A minibinder against a BlaI/MecI/CopY family regulator

The starting design was a three-helix minibinder of 84 residues: SEFEELKKDIEELIEIIDDKLEGLGGKDDKLFDAFAEADNLLGTMYKALIKNPDDKEVIRTLRIAYNIIKETVKELIKEFKKLQ

It sat against this target, a BlaI/MecI/CopY family transcriptional regulator: MSNLPQISEAEFEVMKIVWKHAPISTTEITDKLLQTTSWSPKTIQTLIKRLVTKGALTYEKQSRVFVYTPVVKESEYIGQESNSFLKRYYNGDITAMLSAYIENGRLSETDIDTLRSLLSKRSKKGGN

Folding the sequences together gives this model.
Amino acid sequence: MSNLPQISEAEFEVMKIVWKHAPISTTEITDKLLQTTSWSPKTIQTLIKRLVTKGALTYEKQSRVFVYTPVVKESEYIGQESNSFLKRYYNGDITAMLSAYIENGRLSETDIDTLRSLLSKRSKKGGN
Amino acid sequence: SEFEELKKDIEELIEIIDDKLEGLGGKDDKLFDAFAEADNLLGTMYKALIKNPDDKEVIRTLRIAYNIIKETVKELIKEFKKLQ
């Protein structure tokens, strides 16, 4: 369909949960994202609101809660690539190193050396 | 202490980012994603800091990462202001 809504990288993480678990409540989306990301709950609320506004999610009020269903199919988005600004700006290694730290509980000495090298380039280049 | 200073710094930067994310509304997916990724990285760093309150090497590494992210957020805020 030519009117497929654009879904940002962060919004796609929400959609992956909704495609797997729909119909799903606001609370359950939030709980699942807090298990796999370190976003603030306010950021998650904003992501859901953006997806509804874009027409990627719809909801129904059931008793006192909103229950979400995807409007678009996951297959419509196959092959979309990450365009993370931070990955381009800092050579994705920093993101990977911090993610590995969470999983393993420590940064390696190689990770530390990499961060120190990036700071030297930043300090020399920026001058401030 | 270095732990307390870094903890406060991360909390404050997360609050700044949360404000910008809310202020963007439905605008500019690329800028939104950049702020959201910074938020996620700072949250990751916060969890690591809290879990390792006495590990000086972890705290020092996280301070370095914080400084890099703070400079990036300053650039993102400049882009945010262009949309206002």

Helix 2 supplied most of the interface, with D29 beside the target's R50 and K54, D33 against target residues S8 to A10, and D39 by the target's W39 and S40. Helix 1 met the target around K42, while helix 3 lay on hydrophobic target residues including Y90 and L115. All structures and binding effects here were computed, not measured in a laboratory. Each mutant was compared with the baseline, the best design up to that point, and its substitutions were discarded unless it became the new baseline.

1. G to Q at position 26, T to N at 44 and T to K at 72 scored about level with the baseline, which stayed. Loop residue Q26 settled against the target's R50 and T53, but N44 left target I102 and K72 lost target L86 and Y90. The pose shifted, and gains may have offset losses.

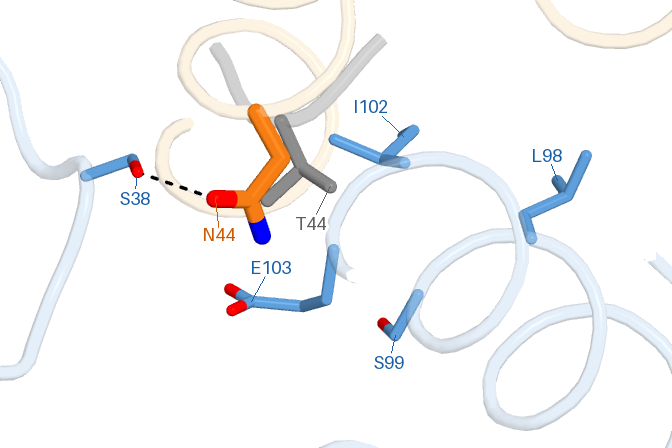
T to N at 44 near target S38 and I102, with the old side chain gray, the new one orange and target residues blue. These views use one predicted model apiece and draw its polar contacts as dashes; only those that persist from model to model count as bonds in the text.

2. With G to A at position 26, D to S at 33, E to D at 37 and A to T at 38, the mutant was predicted to bind far more weakly. No reliable pose emerged. D33 had hydrogen-bonded to the target's S8 and the backbone of E9 and A10, a job serine may be too short for.

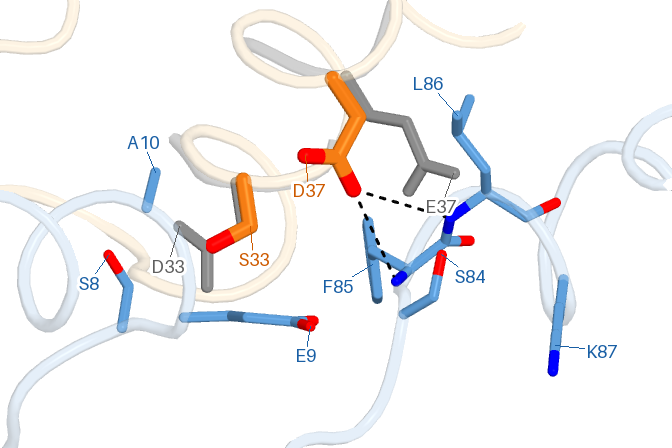
E to D at 37 and D to S at 33, with target S8, E9 and S84.

3. D to H at position 29, alone, scored far below the baseline and left the binder's placement uncertain. The aspartate had formed salt bridges with the target's R50 and K54, which a largely neutral histidine presumably could not replace.

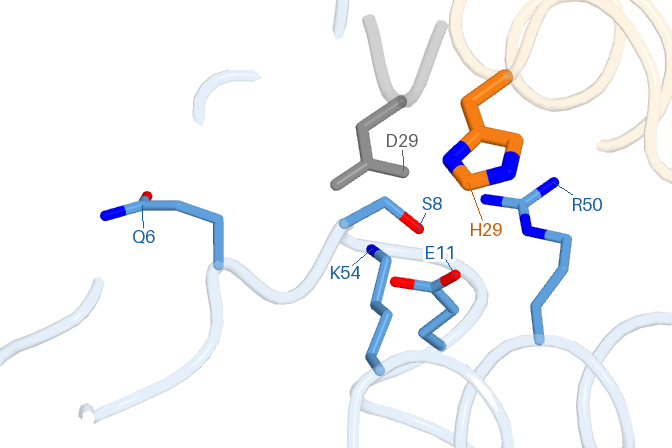
D to H at 29, with target R50 and K54.

4. After D to E at position 18, the design was predicted to bind more tightly and became the baseline. This helix 1 residue kept its hydrogen bond to target S40 and its packing on K42, but gave up its bond to target T43, against which binder D39 now packed. The longer acid may have fitted this edge more comfortably.

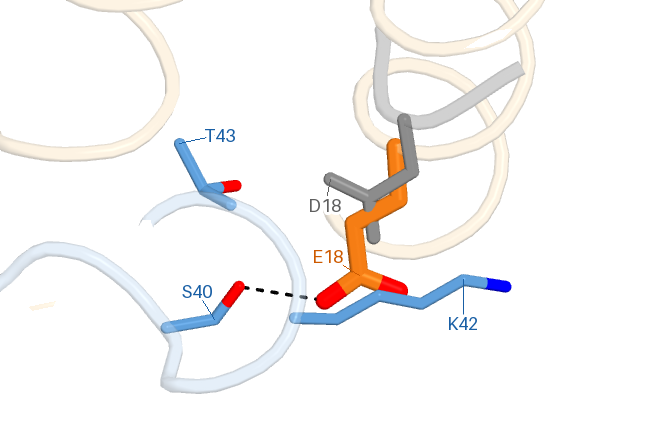
D to E at 18, with target S40, K42 and T43.

5. D to N at position 19, D to R at 29 and E to H at 79 gave what was expected to be a much weaker binder, with no dependable pose. Positions 19 and 79 had contributed little contact, so suspicion fell on putting a positive charge where D29 had paired with the target's R50 and K54.

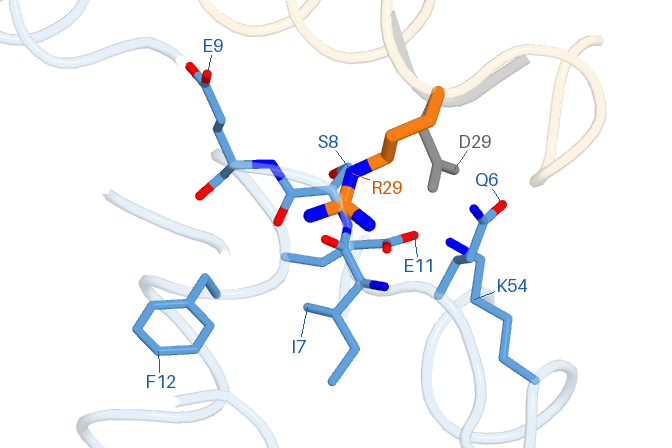
D to R at 29, laid onto the earlier pose, with target S8, E11 and K54.

6. E to R at position 18, E to A at 22 and I to V at 69 scored far below the baseline. The complex could not be modelled with confidence. Both acids had engaged the target's K42, E22 through a salt bridge, so attraction plausibly gave way to repulsion.

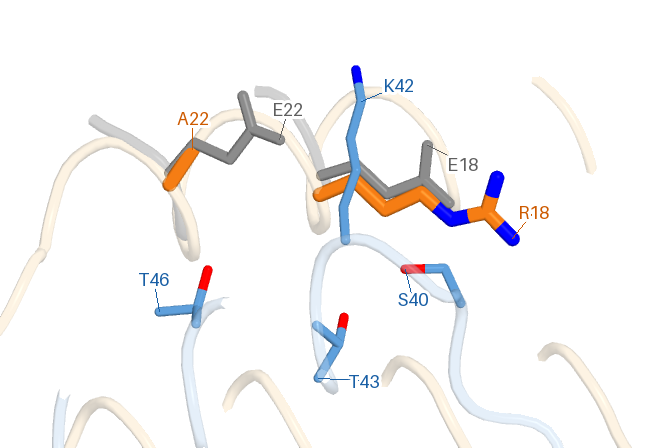
E to R at 18 and E to A at 22, with target S40 and K42.

7. The mutant with E to Q at position 37, D to Y at 39 and A to I at 48 was predicted to bind much more weakly. Its pose was unresolved. Of these residues, only D39 had been firmly engaged, hydrogen-bonding to the target's T43 and S40 backbone, where a bulky tyrosine probably fitted poorly.

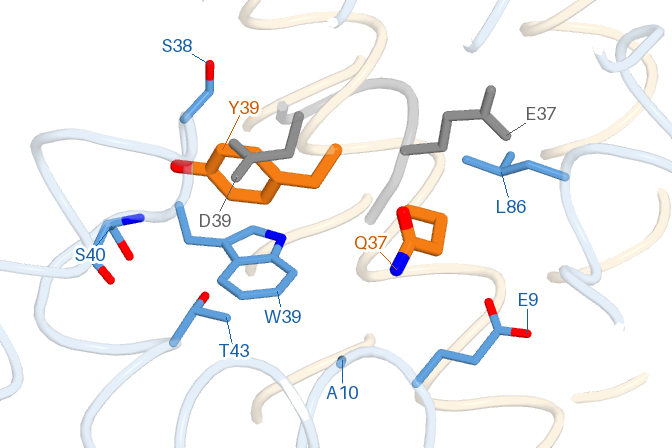
D to Y at 39 and E to Q at 37, with target W39, S40 and T43.

8. I to N at position 14, G to N at 43 and I to V at 64 scored below the baseline. N43 gained a hydrogen bond to the target's S38 backbone, but binder D39 stopped packing against target W39 and T43, perhaps the costlier change.

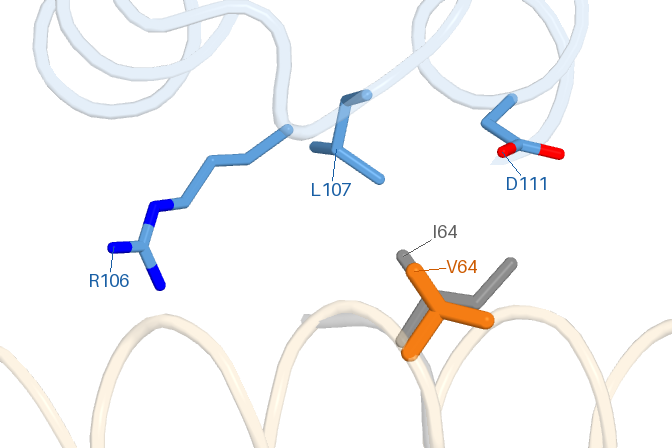
I to V at 64, the old binder laid onto the new pose, with target R106, L107 and D111.

9. G to D at position 26, K to N at 30, D to Y at 33 and D to I at 39 were expected to make a far weaker binder. No trustworthy pose was found. Both original aspartates had hydrogen-bonded to the target's backbone, a role their bulkier, uncharged replacements were unlikely to fill.

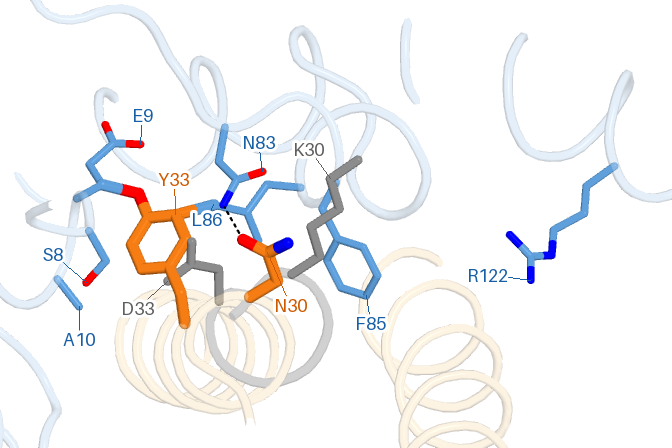
D to Y at 33 and K to N at 30, with target S8, E9 and F85.

10. L to V at position 21, L to Q at 24, I to Q at 68 and T to L at 72 scored far below the baseline. The binder shifted, and although V21 met target T43 and T46, position 68 lost target L119. Trading hydrophobic side chains for glutamines may also have loosened the bundle.

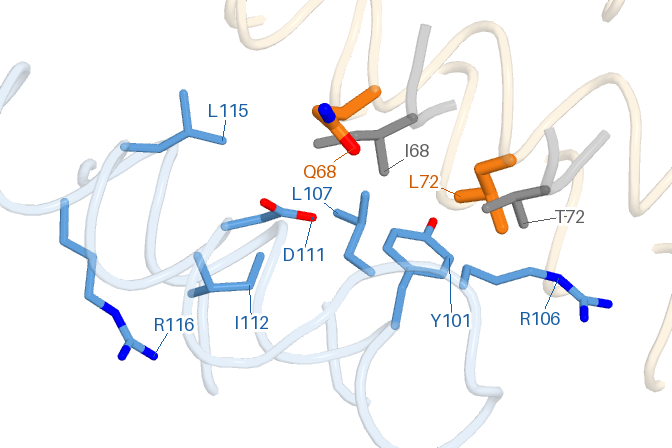
I to Q at 68 and T to L at 72, with target Y101 and L115.

11. With K to Y at position 27, D to L at 33 and I to T at 64, the design was predicted to bind far more weakly and had no clear placement. Leucine resembles aspartate in shape, but its side chain cannot hydrogen-bond to target S8, E9 or A10, a likely cause.

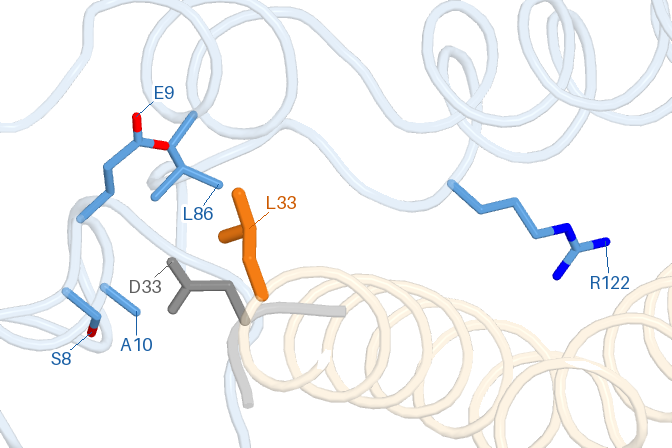
D to L at 33, with target S8, E9 and A10.

12. D to Q at position 33 and E to G at 75 scored far below the baseline, without a credible pose. Glutamine can hydrogen-bond, but is longer and neutral, and may have matched the target's E9 and A10 backbone poorly. E75 had made no lasting contact, though glycine could have destabilized helix 3.

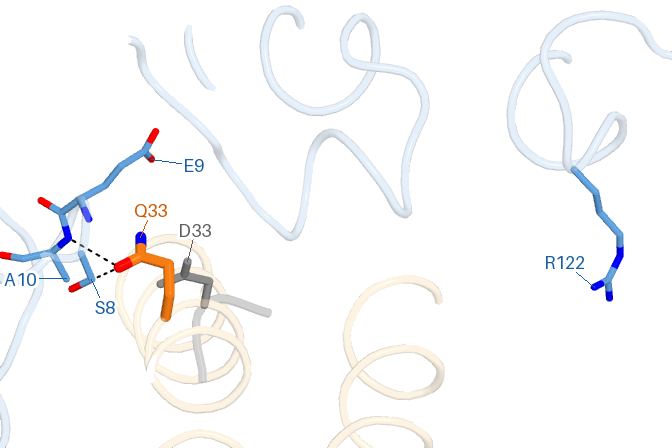
D to Q at 33, with target S8, E9 and A10.

13. The mutant carrying T to E at position 44, T to S at 61, I to V at 69 and E to P at 75 was expected to be a stronger binder, and became the baseline. S61 added a backbone hydrogen bond to target Y101, and P75 rested against target Y89. These gains perhaps outweighed position 44 losing target S38 and L98, though no substitution was tested alone.

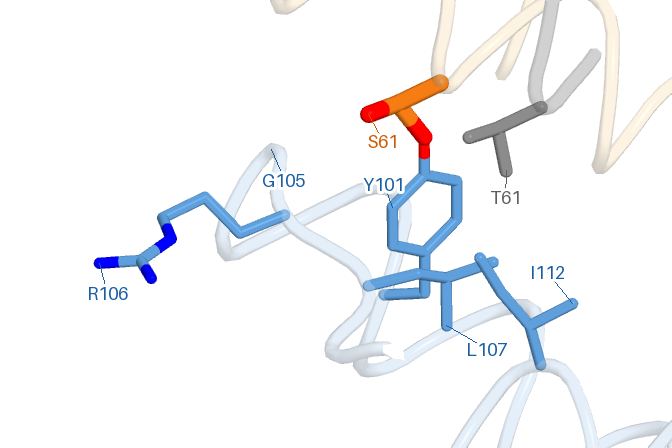
T to S at 61, with target Y101 and L107.

14. G to D at position 26, E to D at 37, G to D at 43 and S to I at 61 scored far below the baseline. Position 61 exchanged its hydrogen bonds to target Y101 for packing around target T114, and the shorter D37 lost target S84. In the altered pose, binder D39 also lost the target's S40 backbone, so the damage was probably shared.

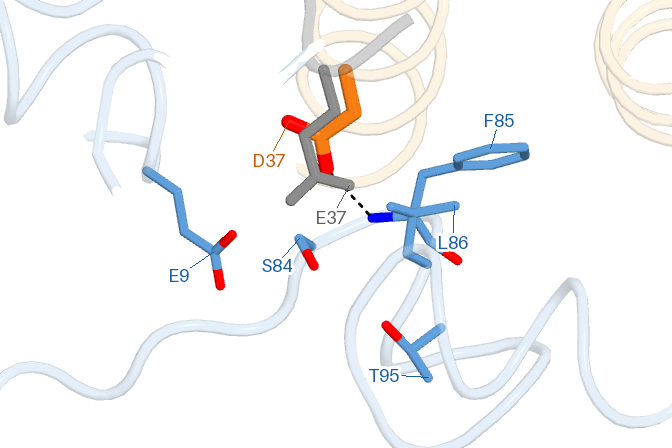
E to D at 37, with target S84, F85 and L86.

15. After D to K at position 29, K to Q at 30, N to S at 40 and V to T at 58, the design was predicted to bind much more weakly. It could not be placed reliably. Charge reversal beside the target's R50 and K54 was again the likeliest reason, although N40 had also held target S38 and W39.

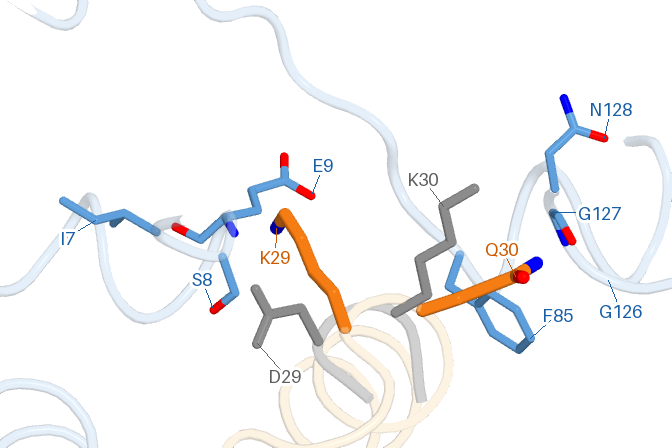
D to K at 29 and K to Q at 30, laid onto the earlier pose, with target S8 and F85.

16. K to Q at position 27, D to G at 28 and Y to K at 46 scored above the baseline and were carried forward. Q27 retained the loop's backbone hydrogen bond to target R50, G28 only grazed that arginine, and K46 made no consistent contact. The contacts did not explain the gain.

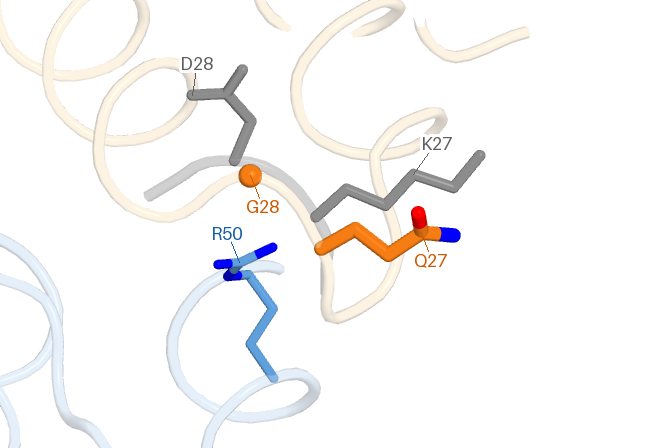
K to Q at 27 and D to G at 28, with target R50.

17. D to E at position 33 and L to I at 41 were expected to give a much weaker binder. E33 kept hydrogen bonds to target S8 and A10 but lost the E9 backbone, while position 41 moved from target L98 to L119 as the pose changed. Charge alone may not have been enough at 33, though the isoleucine could share the blame.

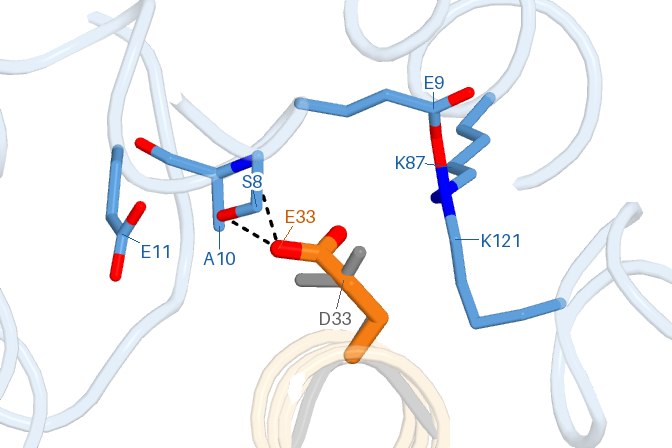
D to E at 33, the old binder laid onto the new pose, with target S8, E9 and A10.

18. With D to N at position 54 and F to Y at 80, the mutant was predicted to bind more tightly and became the baseline. Neither position steadily touched the target, so the effect was presumably indirect. The binder resettled, with F35, A36 and D39 gaining contacts to target T43, W39 and S40 respectively, while its E18 and L21 lost theirs.

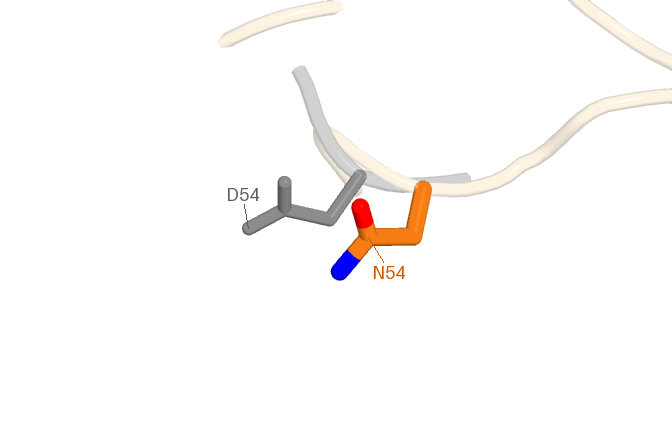
D to N at 54, the old binder laid onto the new pose, with no target residue near enough to draw.

19. F to Y at position 3 scored about the same as the baseline and was not kept. Neither ring engaged the target from this helix 1 site. The pose moved and binder I64 left target T114 and L115, at no evident cost.

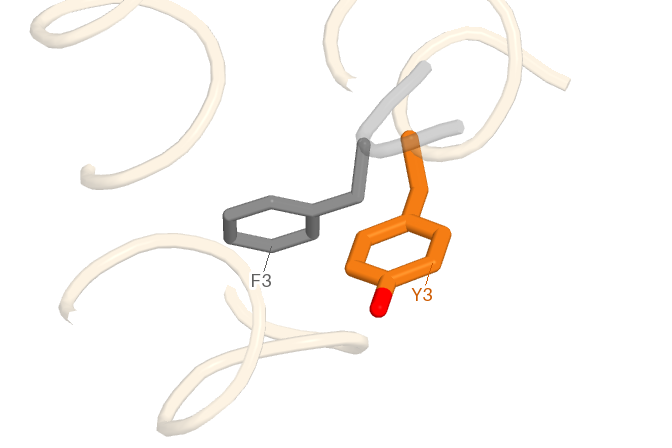
F to Y at 3, the old binder laid onto the new pose, with no target residue within drawing range.

The best design was mutant 18, which also carried the substitutions of mutants 4, 13 and 16 and was predicted to bind far more tightly than the start: SEFEELKKDIEELIEIIEDKLEGLGGQGDKLFDAFAEADNLLGEMKKALIKNPNDKEVIRSLRIAYNIVKETVKPLIKEYKKLQ

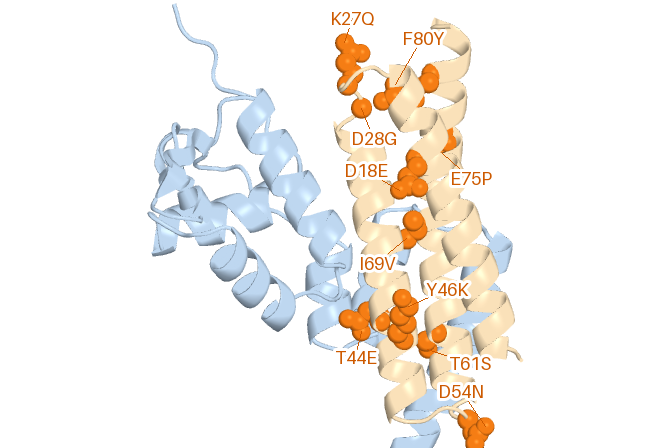
The whole final complex, with the target pale blue, the binder pale orange and side chains that differ from the start as orange spheres.

So what did this target want? The predictions favored an interface carried by helix 2: a negative charge at 29 for the target's R50 and K54, and short aspartates at 33 and 39 to hydrogen-bond with the target's backbone at E9, A10 and S40. The evidence was most direct at 29, since 33 and 39 only changed alongside other positions.

In the confidently modelled final complex, the binder's hydrophobic F32, F35 and A36 covered the target surface formed by W39, T43, T46 and L47, while its polar N40, E44 and K47 hydrogen-bonded to target S38. Helix 3 added hydrophobic packing through I64, A65 and I68, although its partners varied with the pose. The predictions disfavored designs that removed or reversed the charge at 29, replaced D33 even with glutamate, or put a bulky, uncharged side chain at 39.